Q: The target is Lin-28 homolog B: VLILSTAFFYVVCTCDEEPFEPILAGSGYCKWFNVRMGFGFISMTSSEGKPVDPPLDVFVHQSKLVMEGFRSLREGEQVEFTFKRSSKGLESLRVTGPGGGPCSGSDRRPKGKAPPLKHHFKGIIDHH

The starting minibinder is: SSISKFLLLQIIYEILRKLAKKESHEEIAREMKKEYGVDVELEREGDEMTITIRWDGDTFTIEFEIDDDFDEDDADFLFEPAVEFIFYFEDEQ

This is the structural model for those sequences.
């Protein structure tokens, strides 16, 4: 479940049976992790014991990281995880370090608010 | 085919980080094409940066203010409103 993410799909497990995507096991490394937003991507190099080439990117939210303290990943850190397919792409459900141990995490921490440098953001999407 | 929101988030963040690392616009565009198969244009006019991402005839354009000290902390900070826009753009269509 992606806590507090207004834009991400989340799965609310109700008490009974509902259609679901299978939960798969994978491994790879942290591609990047934004400590301010609390999410990033894993580059999956193995799925269900089989190599994945080229690697596939798997979304990871800090709430899925198994570790003590501030939940984050360090760029390049090796991870093992479960994941599923969702409408937004592949997303992790539980992420550990190698052998099921805790994730290492990043030394970076979210900074306090900086003076406004960029306050004119505009976005447009065109469907042709 | 339509681009997934996770993929679009990743493309945007990687471009912002590469800009913070002072990669040239041409290098960024080449790398995004190689890794994700998308066409990227970066245009800067003074303090205004425009990034256009194209795939399968669709486009996504963002504009923001940038200065010469743009660094990774700035990239992280700017990413926040980009995420909000991506996940709410359906309501603006």
């Amino acid at each position: 479940v992606l806590i507090l993410s207004t834009a991400f799909f989340y799965v609310v497990c109700t008490c009974d049976e509902e259609p679901f995507e299978p939960i798969l096991a994978g491994s790879g490394y942290c591609k990047w992790f934004n400590v301010r937003m609390g999410f990033g991507f894993i580059s999956m190099t193995s799925s269900e014991g089989k190599p994945v080439d080229p690697p596939l990117d798997v979304f990871v939210h800090q709430s899925k990281l198994v570790m003590e303290g501030f939940r984050s990943l360090r760029e390049g850190e090796q991870v093992e995880f479960t994941f599923k397919r969702s409408s937004k792409g592949l997303e992790s459900l539980r992420v550990t370090g190698p052998g099921g141990g805790p994730c290492s995490g990043s030394d970076r921490r979210p900074k306090g608010k900086a003076p406004p440098l960029k306050h004119h953001f505009k976005g447009i999407i065109d469907h042709h | 085919s339509s681009i997934s929101k996770f993929l679009l988030l990743q493309i945007i963040y990687e471009i912002l980080r590469k800009l913070a690392k002072k990669e040239s616009h041409e290098e960024i565009a080449r790398e995004m094409k190689k890794e994700y198969g998308v066409d990227v244009e970066l245009e800067r006019e003074g303090d205004e940066m425009t990034i256009t991402i194209r795939w399968d005839g669709d486009t996504f354009t963002i504009e923001f203010e940038i200065d010469d000290d743009f660094d990774e902390d700035d990239a992280d900070f700017l990413f926040e409103p980009a995420v909000e826009f991506i996940f709410y753009f359906e309501d603006e269509q």

A: Every structure and effect on binding described here comes from computation, not experiment.

Q: What does the first candidate, Phe6→Tyr + Glu65→Asp in the binder, do to predicted affinity?

A: It leaves it about the same, so the starting design remains the template. Tyr6 keeps the ring against target Phe41 and Phe59 and adds a hydrogen bond to target Glu91. Asp65 trades side-chain contact with target His120 for a backbone hydrogen bond.

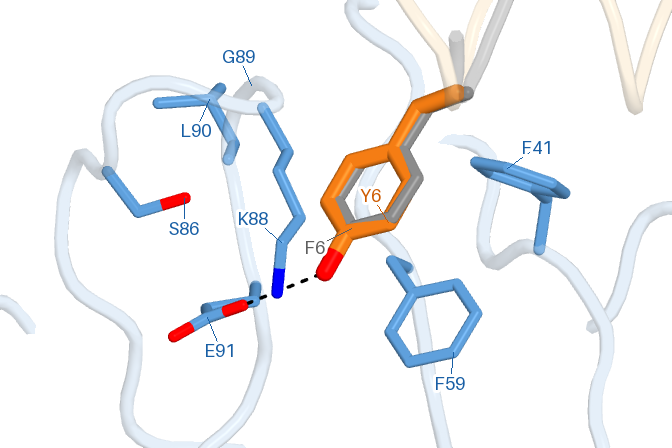
Phe6→Tyr near target Phe41, Phe59 and Glu91, with the old side chain gray, the new one orange and target residues blue. Only one of the repeated predictions is pictured each time, with dashes for its possible hydrogen bonds; the text counts only contacts that most of the models share.

Q: With Asp76→Phe, is the binder predicted to become less sticky?

A: Yes, less sticky. In the third helix, Asp76 hydrogen-bonds to target Asn34 and forms a salt bridge with target Arg108. Phenylalanine can do neither, and the candidate has no reliable modelled placement.

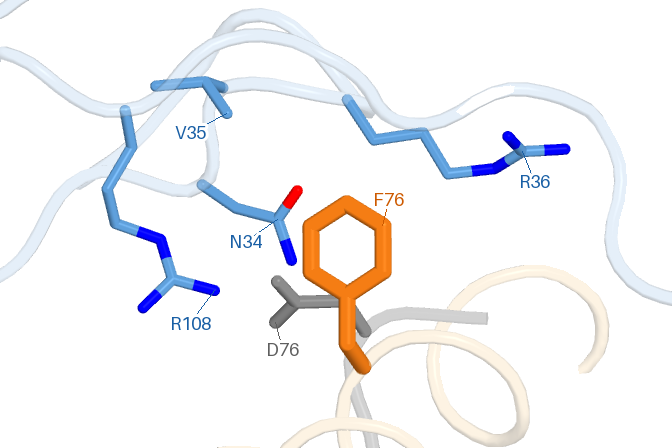
Asp76→Phe near target Asn34 and Arg108.

Q: Is Gln10→Asn a favourable change for predicted binding?

A: Yes, strongly, and it becomes the template. In the first helix, Gln10 touches target Lys31, Trp32, Phe41 and Asp57. Asn10 retains just the Trp32 hydrogen bond and Phe41 contact. The shorter amide may fit more comfortably, though the contacts don't explain so large a gain.

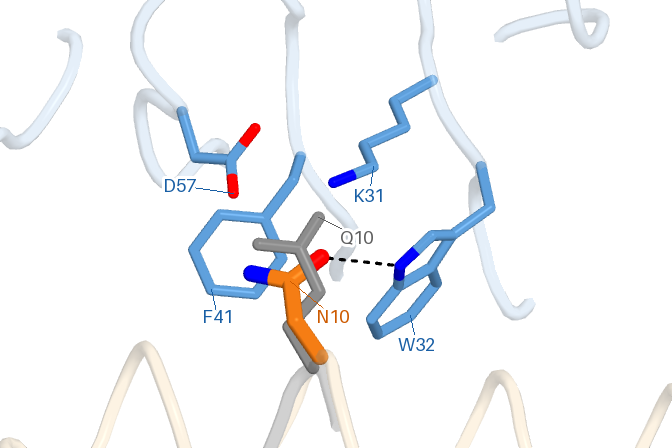
Gln10→Asn among target Lys31, Trp32, Phe41 and Asp57.

Q: Is the Asp73→Phe candidate expected to be a stronger binder?

A: No, a weaker one. Asp73, in the third helix, forms salt bridges with target Arg108 and Lys111. The ring merely rests against that lysine, so losing the charge is the likely cost.

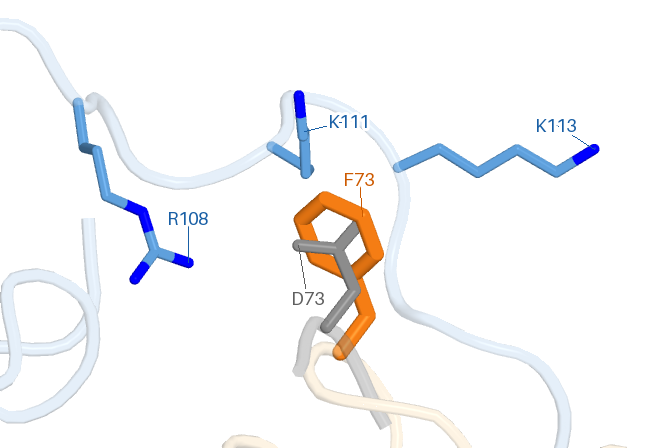
Asp73→Phe near target Arg108 and Lys111.

Q: True or false: Glu65→Asp alone strengthens predicted binding.

A: False; it is essentially unchanged, and the template stays. This third-strand position still touches target His120 and gains a backbone hydrogen bond to it, while binder Phe77 loses contact with target Arg36.

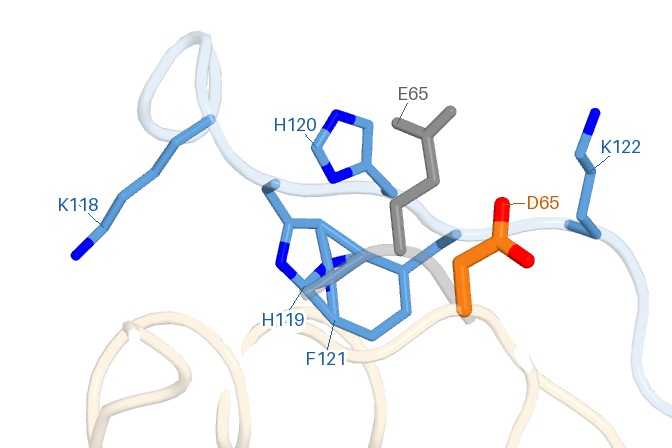
Glu65→Asp near target His119 and His120.

Q: Does Lys5→Ala gain or lose predicted affinity?

A: It gains affinity and is carried forward. Neither side chain makes lasting target contact, and binder Tyr88 replaces Phe60 against target Ile125. Alanine may help by stabilising the first helix, but the contacts leave the cause unclear.

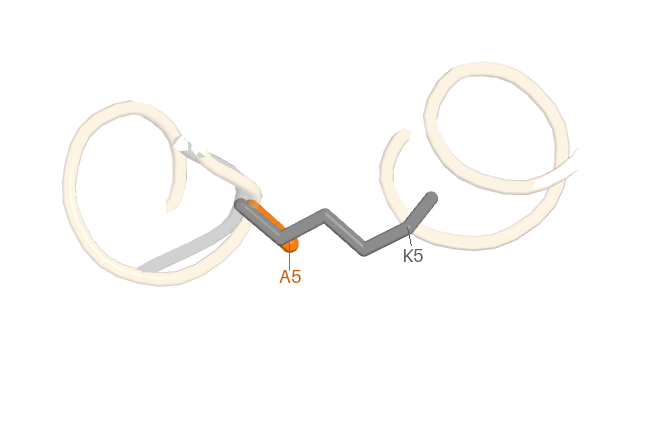
Lys5→Ala, with no target residue close enough to draw.

Q: What does Phe6→Lys + Phe77→Tyr + Tyr88→Thr do to computed affinity?

A: It reduces it sharply. Phe6 nestles among target Phe41, Phe59, Lys88, Gly89 and Glu91, whereas Lys6 reaches only Phe41. Tyr77 swaps target Ala114 and His119 for Lys111, and Thr88 lets go of target Ile125. The lost ring at position 6 is a plausible cause, but it isn't isolated here.

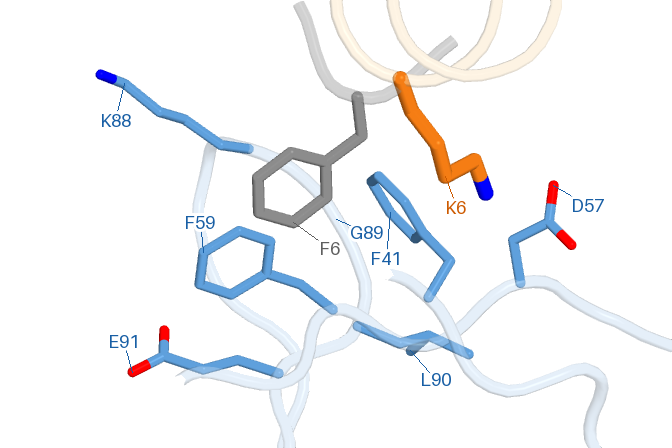
Phe6→Lys near target Phe41, Phe59 and Lys88.

Q: Does Phe6→Ala make the binder less sticky in the model?

A: Yes, far less. Of the ring's target partners, alanine keeps only Phe41. This single edit suggests that filling that partly aromatic pocket is central to the interface.

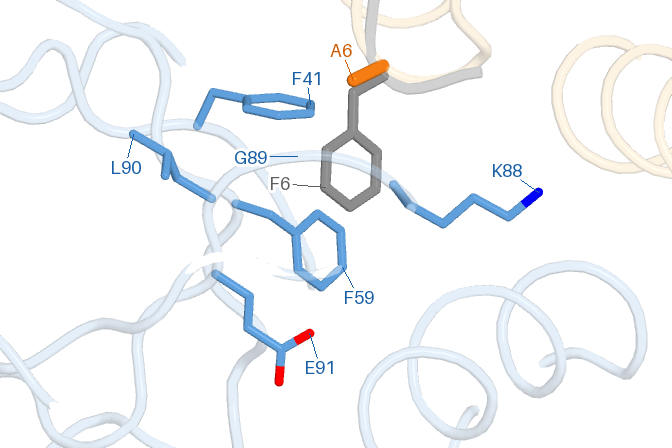
Phe6→Ala near target Phe41, Phe59 and Lys88.

Q: Is Phe6→Asn predicted to be favourable?

A: No, unfavourable. Asn6 touches target Phe41 and Lys88 and hydrogen-bonds to the lysine's backbone, but gives up target Phe59, Gly89 and Glu91. The polar bond apparently cannot replace a broad ring.

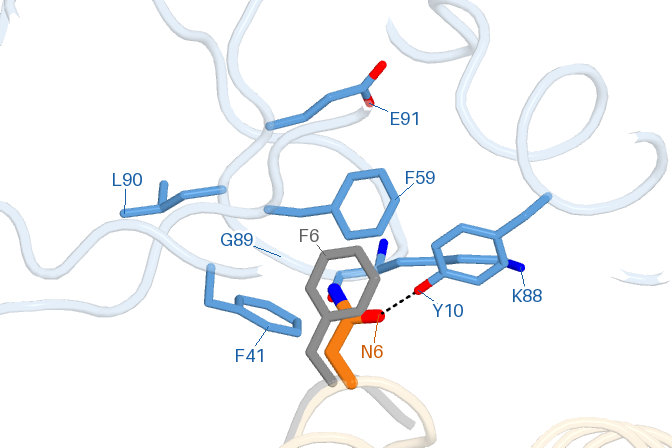
Phe6→Asn near target Phe41, Phe59 and Lys88.

Q: Is Asn10→Gln + Arg17→Ser a stronger binder by prediction?

A: No, it's weaker. Gln10 keeps the hydrogen bonds to target Trp32 and Asp57 that Asn10 makes in this template, while Ser17 loses the salt bridge to target Glu75. Undoing the earlier helpful edit probably hurts, and the lost charge may too.

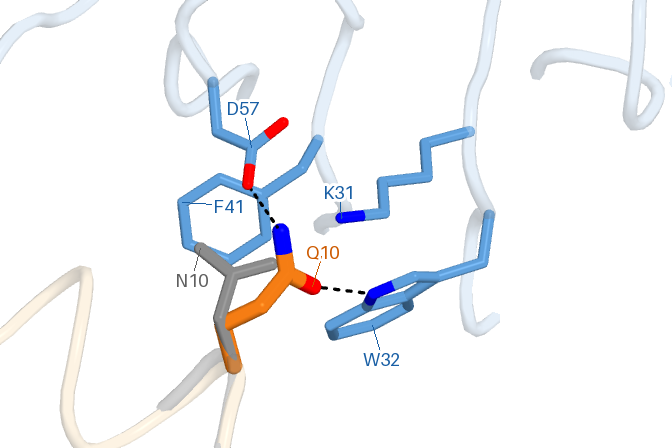
Asn10→Gln near target Trp32, Phe41 and Asp57.

Q: True or false: Phe6→Tyr + Glu14→Gln strengthens modelled binding.

A: True, it improves, and both edits join the template. Tyr6 keeps the pocket filled, reaches target Leu90 and hydrogen-bonds to target Glu91 and the Lys88 backbone. Gln14 gives up a salt bridge with target Lys31 to lie against target Trp32. Tyr6 brought no gain in its earlier pairing, so the credit remains uncertain.

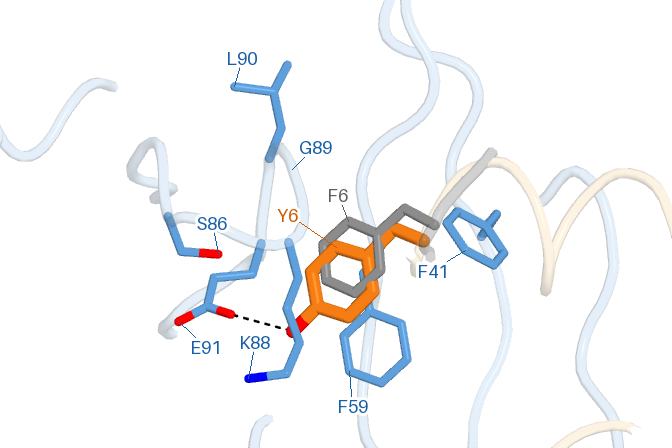
Phe6→Tyr near target Phe41, Lys88, Leu90 and Glu91.

Q: Is Tyr13→Gln + Ala82→Thr expected to gain or lose affinity?

A: It loses affinity. Gln13 still touches target Trp32 and hydrogen-bonds to target Asn34, but covers the latter less. Thr82, like alanine, meets target Phe121. A missing ring or a branched side chain within the third helix could be responsible.

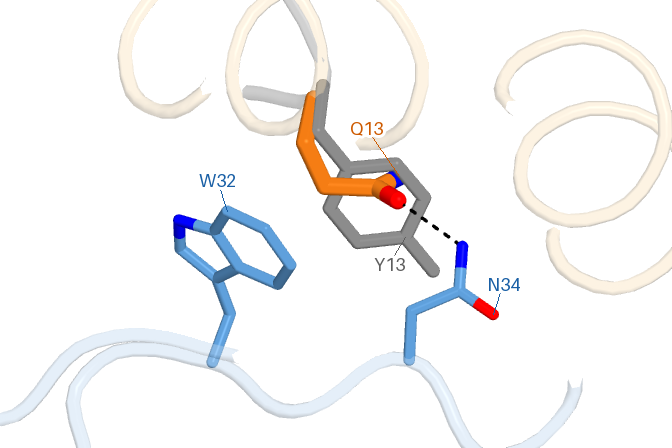
Tyr13→Gln near target Trp32 and Asn34.

Q: What does Ile3→Leu + Thr59→Ser + Phe85→Leu do to predicted affinity?

A: It leaves it about level, so none is kept. Position 3 has no lasting contact either way, and Ser59 preserves backbone pairing with target Asp126. Leu85 retains target Gly123 but loses Phe121, Ile124 and Ile125, surprisingly without a net cost.

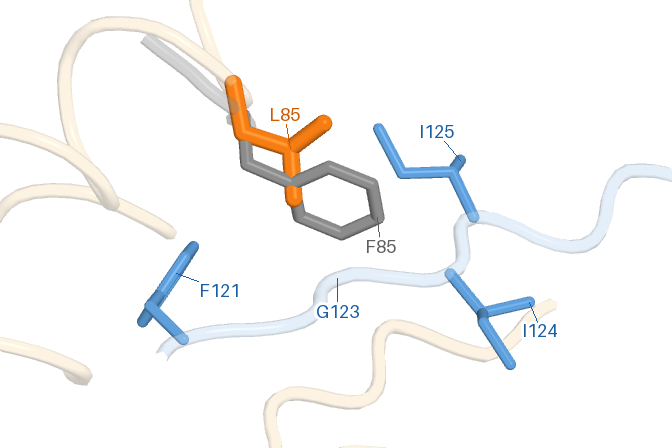
Phe85→Leu near target Phe121, Gly123, Ile124 and Ile125.

Q: With Arg17→Lys + Phe60→Met + Phe79→Asn, does predicted stickiness drop?

A: Yes, greatly, and the binder shifts position. Phe79 covers target Trp32, Met37 and Phe39; Asn79 keeps only Met37 and hydrogen-bonds to the target's Arg36 backbone. Lys17 lacks the bridge to target Glu75 and nears the like-charged target Arg108. Met60 picks up target Gly123 and Ile125. Lost hydrophobic cover and repulsion may both contribute.

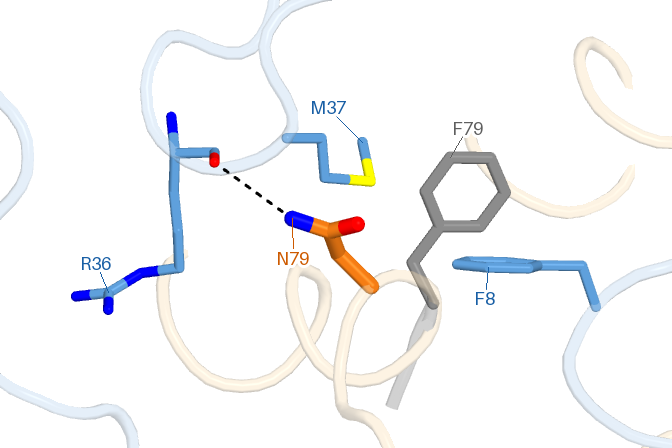
Phe79→Asn near target Arg36 and Met37, with the old binder laid onto the new pose.

Q: Is Glu65→Asp + Phe77→Tyr + Glu92→Leu favourable in the predictions?

A: Yes, favourable, and this is the new template. Asp65 adds hydrogen bonds to the target's His120 backbone. Tyr77 moves from target Pro115 and Pro116 to Arg36, Ala114 and Leu117. Leu92 gives target Ile125 a hydrophobic partner where glutamate only grazed it. Asp65 alone was neutral earlier, hinting that the other edits or the combination matter.

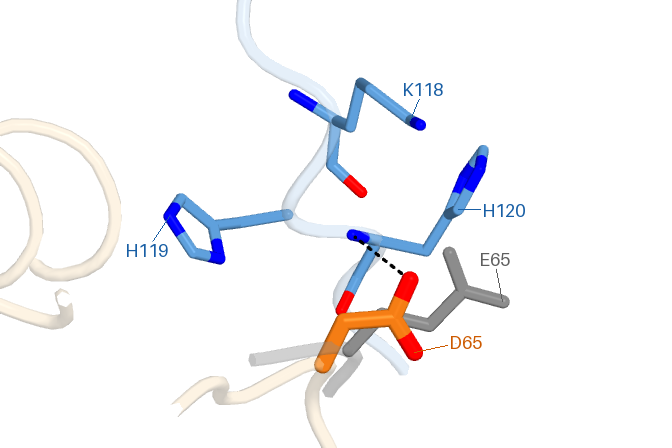
Glu65→Asp near target His119 and His120.

Q: Is Gln14→Met expected to bind more strongly?

A: No, more weakly. The side chain leaves target Trp32 for Lys31. A polar residue may suit this spot beside a charged lysine better, though the contacts don't settle it.

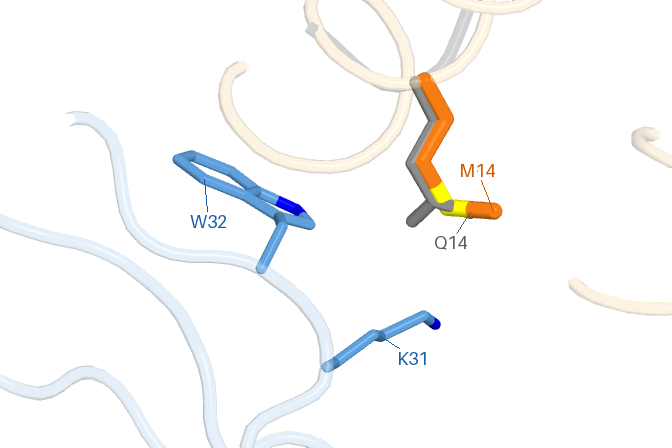
Gln14→Met near target Lys31 and Trp32.

Q: True or false: Asn10→Tyr strengthens computed binding.

A: False; it gets much weaker, and the model cannot place the binder with confidence. Asn10 hydrogen-bonds to target Trp32 and Asp57 beside Phe41. A bulky ring probably won't fit where even glutamine fares worse than asparagine.

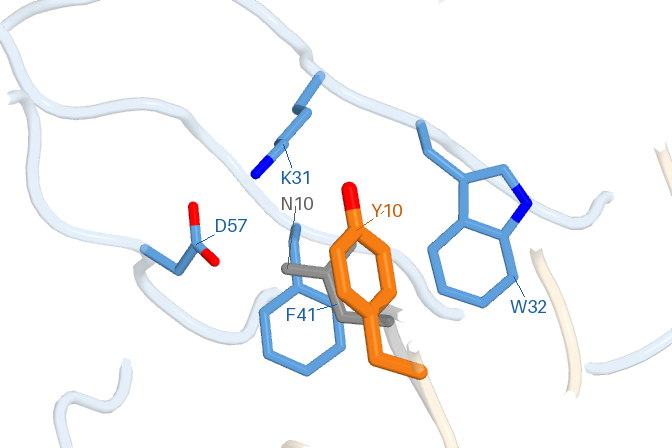
Asn10→Tyr among target Trp32, Phe41 and Asp57.

Q: Does Tyr6→Gln + Phe70→Leu gain or lose modelled affinity?

A: It loses a great deal. Gln6 keeps the hydrogen bond to target Glu91 but abandons target Phe41, Gly89 and Leu90. Leu70, in a loop, only brushes target His119, which phenylalanine lay against. The blame may be shared, though every candidate lacking a ring at position 6 suffers.

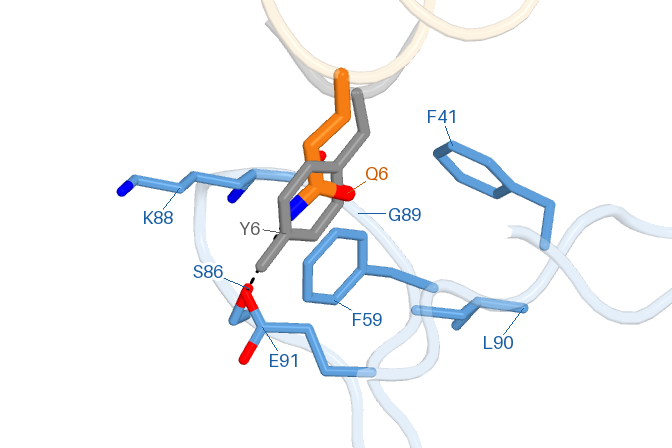
Tyr6→Gln near target Phe41, Phe59 and Glu91.

Q: Which design comes out best?

A: The one carrying Lys5→Ala + Phe6→Tyr + Gln10→Asn + Glu14→Gln + Glu65→Asp + Phe77→Tyr + Glu92→Leu. It is predicted to bind far better than the start, with a confidently modelled interface.

Its sequence is: SSISAYLLLNIIYQILRKLAKKESHEEIAREMKKEYGVDVELEREGDEMTITIRWDGDTFTIEFDIDDDFDEDDADYLFEPAVEFIFYFEDLQ

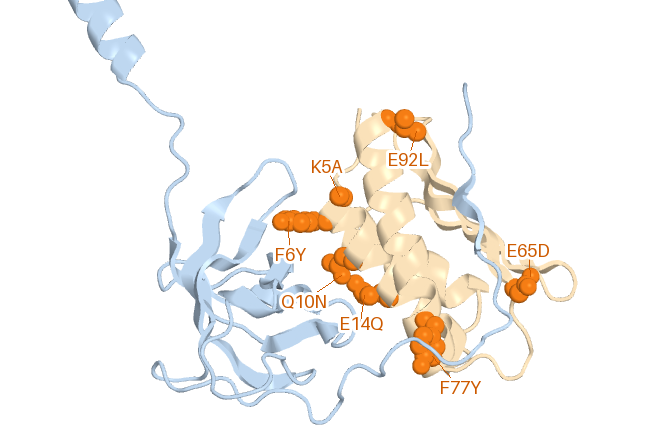
The final complex, with the target pale blue, the binder pale orange and side chains that differ from the start as orange spheres.

Q: What does this target want from a binder?

A: The predictions favour a first helix with an aromatic ring at position 6, against target Phe41 and Phe59, and a small amide at position 10, hydrogen-bonding to target Trp32 and Asp57. Alanine is preferred to lysine at position 5, and glutamine to methionine at 14. In the third helix, they favour keeping Asp73 and Asp76 opposite target Lys111 and Arg108.

Support from combined edits is less certain, but points to Tyr13 and Phe79 against target Trp32, Arg17 opposite target Glu75, Tyr77 near target Arg36 and Leu92 against target Ile125. The third strand pairs with the target's tail through its backbone and tolerates conservative edits at positions 59 and 65.

The predictions argue against losing the ring at position 6, adding bulk at 10, or replacing the aspartates at 73 and 76 with hydrophobic rings.